Substitutions in a minibinder against a pentapeptide repeat protein

The target is a pentapeptide repeat-containing protein from an unclassified Mesorhizobium, or possibly one domain of it.

Target sequence: MDFKIVQFGCIWVLFASALTDANAFDQSSVDLLTTKKTCQNCDLSGAMLADVYLPGAILTDANLKGAHLKGANLGFANFNGAELAGADLSGVVLTNANFSKADLSNANMSYASLHGADLTGAVLIGTNLRDAHLEYVKFKGADLNKTDLTGAMNLDAKQLAEAKLCDTTMPDGHKDNSGC

Starting binder: QLSREERKEKRKEIGKAAMKISKELKENGKDMDKEELEKIKERIEELKEEVKDVKSPTLTELIRNQEDYVDSLMQ

This is the structural model for those sequences.
């Protein structure tokens, strides 16, 4: 049995619903994360986490598919191995966050602050990084297939030397197919 | 008051120092005792003052988030 939070004006109402998979929004996991700053290997799929303040949060191997994190502060957070496909991370503070081996496929990271973040081995296929701040980001082994870096700031070309670039939109808007 | 070229060079220096603090915090922060965290916080405070002269919102935000993380570890 799974519960959904539905807003009626200023009132939030929980509805029980049957789901066919384990991706249901889980308020108890959200509560654990917000009180303990740790939710390892937990189900936060579709979670409503806009504007949360969670520096250093431990989210290793967490399921955050489609999570709503717009405007959150997650500096120094550990997303190692986390599933973030389709998540909304627009405008998020991710300074020094660890995304090593994370799946960020089709995530929205536009305008995110990623200064010093570790994306080593991350899957960034189709990820929106428009206007993101990328100084000192590690991309070694990252898959940037179809990634959009249009307007990305402070990205040194050497940062991409060991990343896969295929149909990748570079900061100036041109496509790079060197790693196809 | 710094010239445009001096601000650019100072931003690089601040960025380099901030990244060194970030590395120390990522590797050892959760294991640091109160005295170690206070020393890191002093270094962060020095960078907070220096960044005021170089007009860098990105470095200002990075340094503020270092302070926030250290404060969270000290609770």
């Amino acid at each position: 049995m799974d519960f959904k939070i539905v807003q009626f004006g200023c009132i939030w109402v929980l509805f029980a619903s049957a789901l066919t998979d384990a991706n249901a929004f889980d308020q108890s996991s959200v509560d654990l994360l917000t009180t303990k700053k740790t939710c390892q290997n937990c189900d936060l799929s579709g979670a409503m986490l806009a504007d949360v303040y969670l520096p250093g949060a431990i989210l290793t191997d967490a399921n955050l598919k489609g999570a709503h994190l717009k405007g959150a502060n997650l500096g120094f957070a550990n997303f190692n191995g986390a599933e973030l496909a389709g998540a909304d991370l627009s405008g998020v503070v991710l300074t020094n966050a660890n995304f090593s081996k994370a799946d960020l496929s089709n995530a929205n990271m536009s305008y995110a602050s990623l200064h010093g973040a570790d994306l080593t081995g991350a899957v960034l296929i189709g990820t929106n990084l428009r206007d993101a701040h990328l100084e000192y980001v590690k991309f070694k082994g990252a898959d940037l297939n179809k990634t959009d870096l249009t307007g990305a700031m402070n990205l040194d070309a050497k940062q991409l030397a060991e990343a896969k670039l295929c149909d990748t939109t570079m900061p100036d808007g041109h496509k790079d197919n060197s790693g196809c | 008051q710094l010239s445009r070229e001096e601000r650019k060079e100072k931003r690089k220096e601040i960025g380099k120092a901030a990244m060194k603090i970030s590395k120390e915090l990522k590797e050892n922060g959760k294991d640091m005792d109160k005295e170690e965290l206070e020393k890191i916080k002093e270094r962060i405070e020095e960078l907070k003052e220096e960044v005021k002269d170089v007009k860098s919102p990105t470095l200002t935000e990075l340094i503020r988030n270092q302070e926030d993380y250290v404060d969270s570890l000290m609770q």

Every structure and outcome here comes from computation, and no affinity has been measured.

The first mutant changes methionine 19 to glutamine in the binder's first helix, where the methionine rests against the target's Tyr136. This is expected to leave the complex about as strong as before, so the starting design remains the incumbent, the best design so far. Gln19 still lies against Tyr136, and elsewhere the binder's Asp68 gains a hydrogen bond to the target's Asn73. Glutamine is close to methionine in length, which probably lets it cover the same ring.

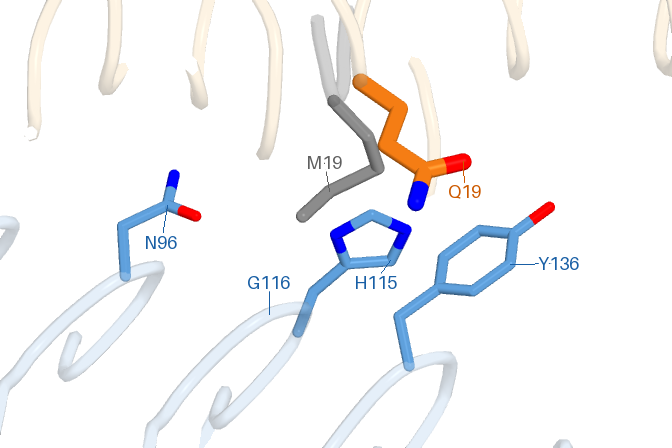
Methionine 19 to glutamine, with the old side chain in gray, the new one in orange, and the target's Asn96, His115, Gly116 and Tyr136 in blue. Only one of the repeated predictions is pictured each time, with dashes for its possible hydrogen bonds; some don't hold up in repeat predictions, and the text doesn't count them.

The next mutant combines leucine 25 to tyrosine, lysine 30 to arginine and asparagine 65 to glycine. Leu25 and Lys30, in the first helix, touch the target's Phe76 and Ile58 respectively, while Asn65, in the third helix, hydrogen-bonds to its Asn73. Predicted binding is severely impaired, and the mutant is discarded. No reliable bound arrangement emerges. A bulky tyrosine might crowd Phe76, and glycine might loosen the helix, but the substitutions cannot be judged separately.

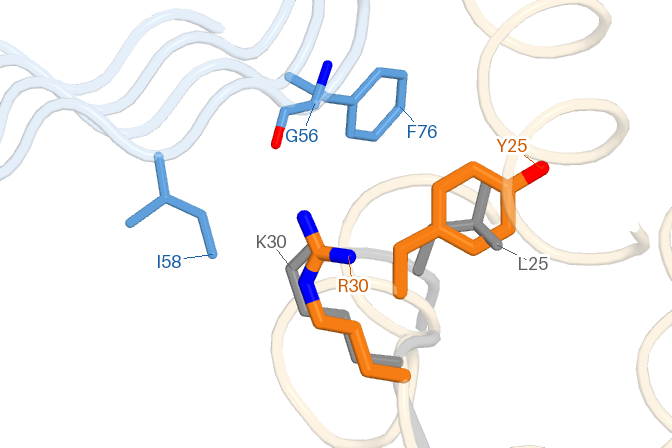
Lysine 30 to arginine and leucine 25 to tyrosine, laid onto the earlier design's pose beside the target's Gly56, Ile58 and Phe76.

Asparagine 65 to alanine follows on its own, again removing the side chain that bonds to the target's Asn73. This variant is predicted to bind more avidly than the incumbent, and it takes over. Ala65 sits against the target's Thr95, while the binder's Asp68 picks up a hydrogen bond to Asn73. Alanine favors a helix, and its methyl group seems to fit a spot where the two surfaces come close.

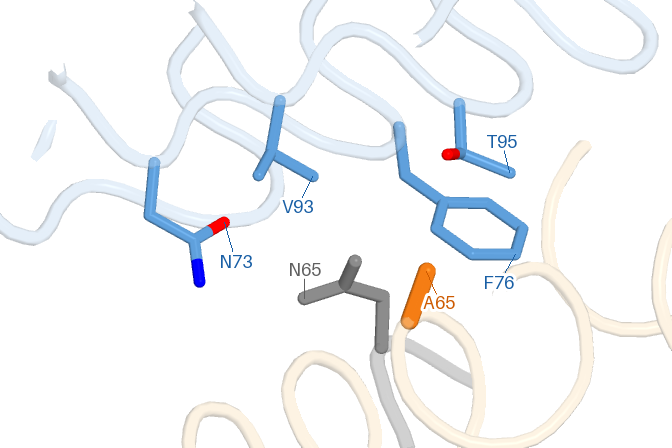
Asparagine 65 to alanine, with the target's Asn73, Phe76, Val93 and Thr95.

Methionine 19 to glutamine now returns, in a binder carrying Ala65, at the position facing the target's Tyr136. Introduced into this incumbent, it produces a predicted gain in binding and is kept. Gln19 leans on Tyr136 just as methionine does, so the contacts do not explain the gain. A substitution that is neutral in one background can evidently matter in another.

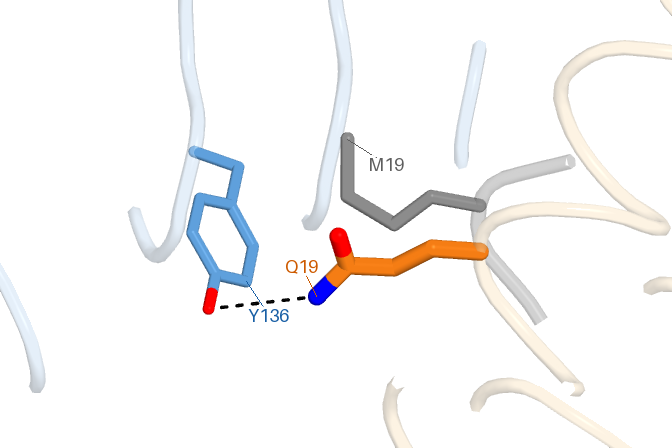
Methionine 19 to glutamine beside the target's Tyr136.

Another mutant joins glutamine 19 to tyrosine, lysine 26 to histidine and glutamate 61 to arginine. In the incumbent, Gln19 touches the target's Tyr136, Lys26 in the first helix lies along its Phe76 and Asn96, and Glu61 in the third helix hydrogen-bonds to its Ser113 and His133. Together the substitutions yield a far looser binder in the prediction and are dropped. The binder has no dependable placement on the target. Reversing the charge at position 61 is a plausible cause, though either new ring could also fit poorly.

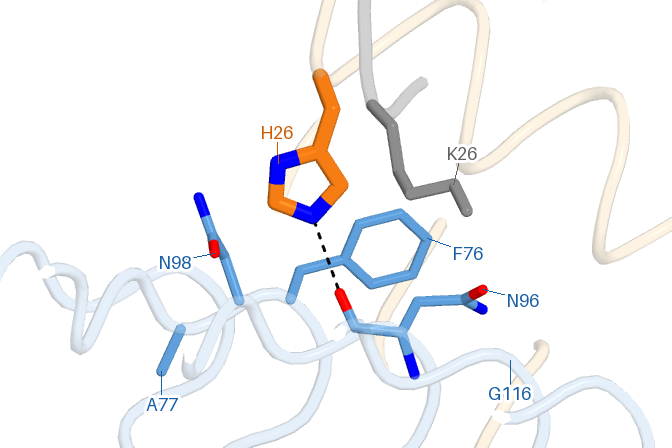
Lysine 26 to histidine, with the target's Phe76, Ala77, Asn96, Asn98 and Gly116.

Threonine 58 to tyrosine enlarges a third-helix residue that only grazes the target's Asn154. The substitution is expected to weaken the complex, and the incumbent stays. Tyr58 rests on the target's His115 but forms no hydrogen bond. In this pose the ring may not repay the cost of accommodating it.

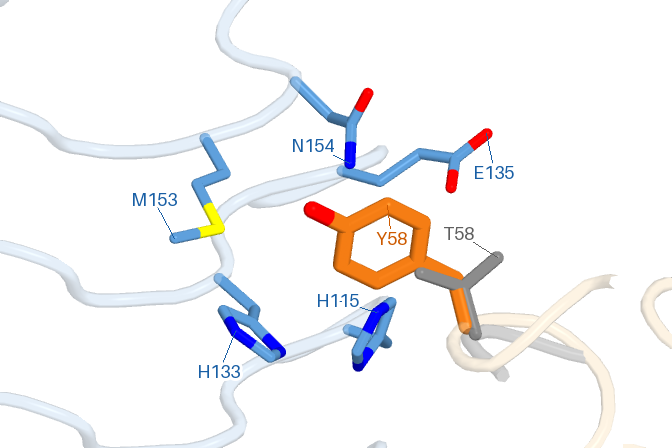
Threonine 58 to tyrosine, with the target's His115, His133, Glu135, Met153 and Asn154.

Near the end of the third helix, serine 72 to glycine removes a side chain that sits against the target's Pro55. Modelled binding is heavily impaired, so the serine stays. Gly72 makes no lasting contact with the target. So large an effect from so small a contact suggests that glycine's flexibility also frays this end of the helix.

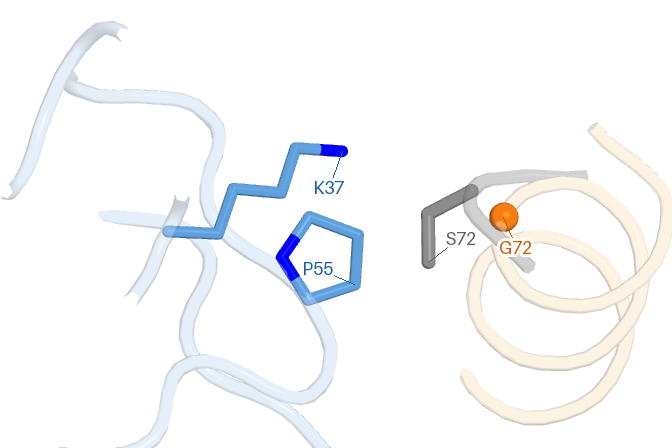
Serine 72 to glycine, with the target's Lys37 and Pro55.

Glutamate 61 to tyrosine replaces the binder's hydrogen-bond partner for the target's Ser113 and His133. This variant is predicted to bind far less avidly than the incumbent and is set aside. Tyr61 finds no stable hold on the target. A compact carboxylate probably meets these polar groups in a way that a large ring cannot, which would also fit the poor result of the mutant containing Arg61.

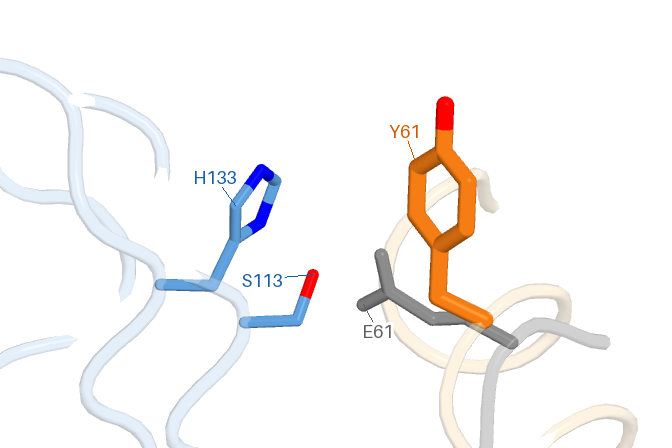
Glutamate 61 to tyrosine, with the target's Ser113 and His133.

The next combination is glutamate 38 to lysine, threonine 58 to tyrosine and glutamine 66 to leucine. Glu38, in the second helix, has no regular contact with the target, Thr58 brushes its Asn154, and Gln66, in the third helix, lies on its Phe76. Introduced into the incumbent, the set produces a computed gain in binding, and all three are carried forward.

Tyr58 now hydrogen-bonds to the target's His115 and Glu135 and rests on its His133. Leu66 keeps the contact with Phe76, and Lys38 stays off the interface. The first helix adjusts too: Gln19 gains a hydrogen bond to His115, Lys26 leaves Phe76 and bonds to the backbone of Gly116, and Lys30 loses its hold on Gly56 and Ile58. Leucine is a natural partner for an aromatic ring, and a small shift in pose may let the tyrosine reach its polar partners. Still, no single substitution can take the credit, especially since Tyr58 alone is unfavorable.

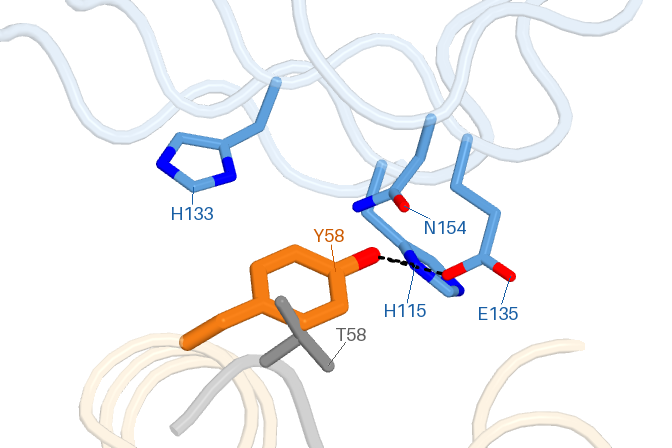
Threonine 58 to tyrosine, with the target's His115, His133, Glu135 and Asn154.

Serine 72 to threonine adds a methyl group to the binder residue beside the target's Pro55. It yields a binder predicted to be about equivalent to the incumbent, which is retained. Thr72 only skims Pro55. Since a lighter contact costs so little, the penalty for glycine here more likely reflects its backbone flexibility.

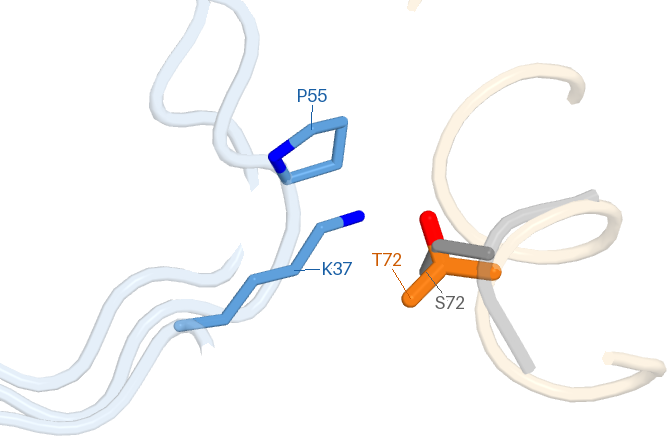
Serine 72 to threonine, with the target's Lys37 and Pro55.

Glutamine 19 to arginine alters a residue that now hydrogen-bonds to the target's His115 and touches its Tyr136. This is expected to weaken the complex, and glutamine is kept. Arg19 lies against both rings and forms a salt bridge with the target's Glu135, but the hydrogen bond to His115 is gone. The longer, charged side chain may be costly to bury here, so a new salt bridge need not mean a net gain.

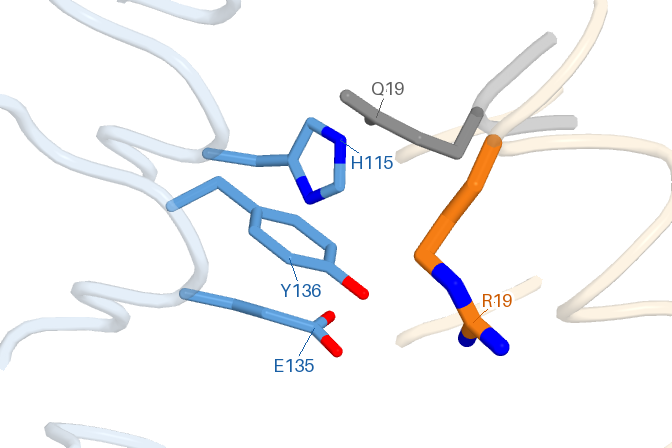
Glutamine 19 to arginine, with the target's His115, Glu135 and Tyr136.

A mutant of the third helix groups isoleucine 63 to leucine, serine 72 to threonine and methionine 74 to leucine. Of the old residues, only Ser72 consistently meets the target, at Pro55. Predicted binding is roughly preserved, and the incumbent stands. Thr72 again just reaches Pro55, and neither leucine engages the target, as might be expected of conservative changes outside the interface.

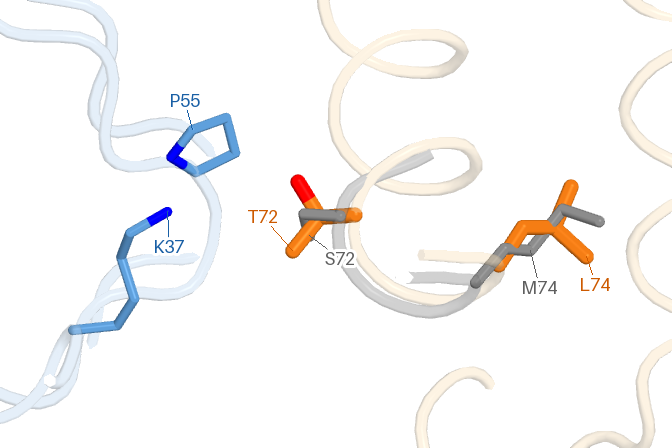
Serine 72 to threonine and methionine 74 to leucine, with the target's Lys37 and Pro55.

Alanine 65 to glutamate puts a longer, charged side chain where the binder meets the target's Thr95. The variant is predicted to bind less avidly than the incumbent and is not adopted. Glu65 touches the target's Val93 and hydrogen-bonds to its Thr95 and Ser113. However, the binder's Glu61 loses its bond to Ser113, and Asp68 trades its hydrogen bond with the target's Tyr53 for one involving backbone. The new carboxylate appears to compete with its acidic neighbors, disturbing contacts that alanine leaves room for.

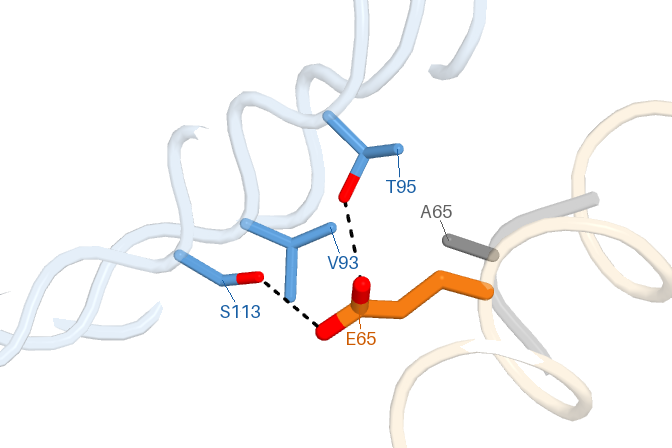
Alanine 65 to glutamate, with the target's Val93, Thr95 and Ser113.

Isoleucine 40 to threonine changes a second-helix residue with no persistent target contact. In the incumbent it produces essentially no net change in computed binding, and it is not kept. Thr40 is also clear of the target, which probably accounts for the result.

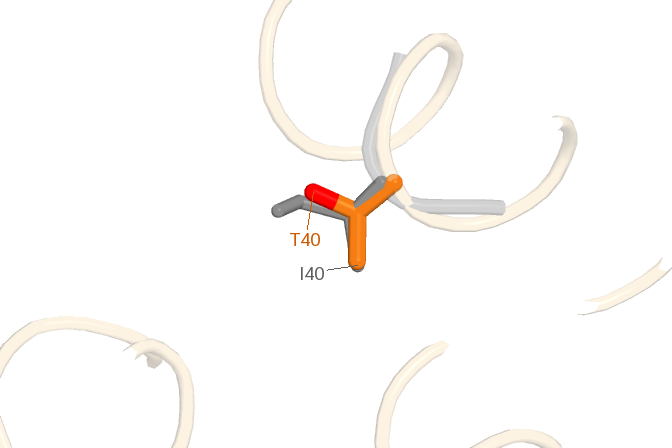
Isoleucine 40 to threonine, with no target residue close enough to draw.

Glutamate 5 to lysine reverses a charge early in the first helix, at a position that does not engage the target. It yields a binder predicted to be on a par with the incumbent, which stays. Lys5 finds no partner on the target either, so this charge seems too remote to matter.

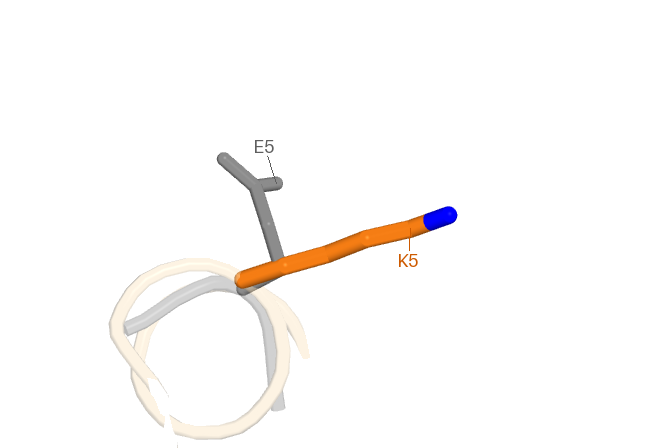
Glutamate 5 to lysine, with no target residue near enough to show.

The best design overall carries Gln19, Lys38, Tyr58, Ala65 and Leu66. It is predicted to bind far better than the starting design, and its interface is modelled with confidence.

Final binder: QLSREERKEKRKEIGKAAQKISKELKENGKDMDKEELKKIKERIEELKEEVKDVKSPYLTELIRALEDYVDSLMQ

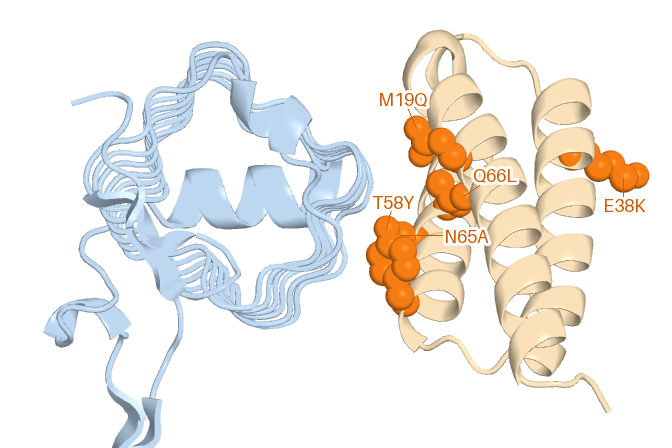
The whole final complex, with the target in pale blue, the binder in pale orange and the side chains that differ from the start as orange spheres.

The predictions favor a binder that lays its first and third helices across the target's loops. The target's Phe76 is best covered by nonpolar side chains, here the binder's Leu25, Leu66 and Tyr69. Beside that patch, the binder's position 65 suits a small, helix-forming alanine against the target's Thr95, in preference to asparagine or glutamate.

The target's polar residues call for well-placed hydrogen-bond partners. The binder's Glu61 serves Ser113, Asp68 serves Tyr53 and Asn73, Ser22 serves Asn96, and Lys26 serves the Gly116 backbone, although it lies near the like charge of Lys138. Around the target's His115, Glu135 and Tyr136, the predictions favor a neutral glutamine at binder position 19, with Leu62 against the histidine. Tyrosine at 58 appears in a favored design only together with Leu66 and Lys38. Position 72, beside the target's Pro55, accepts serine or threonine.

The predictions argue against glycine at 72, tyrosine at 61, arginine at 19, glutamate at 65 and tyrosine at 58 on its own. Changes made solely away from the interface offer little predicted benefit.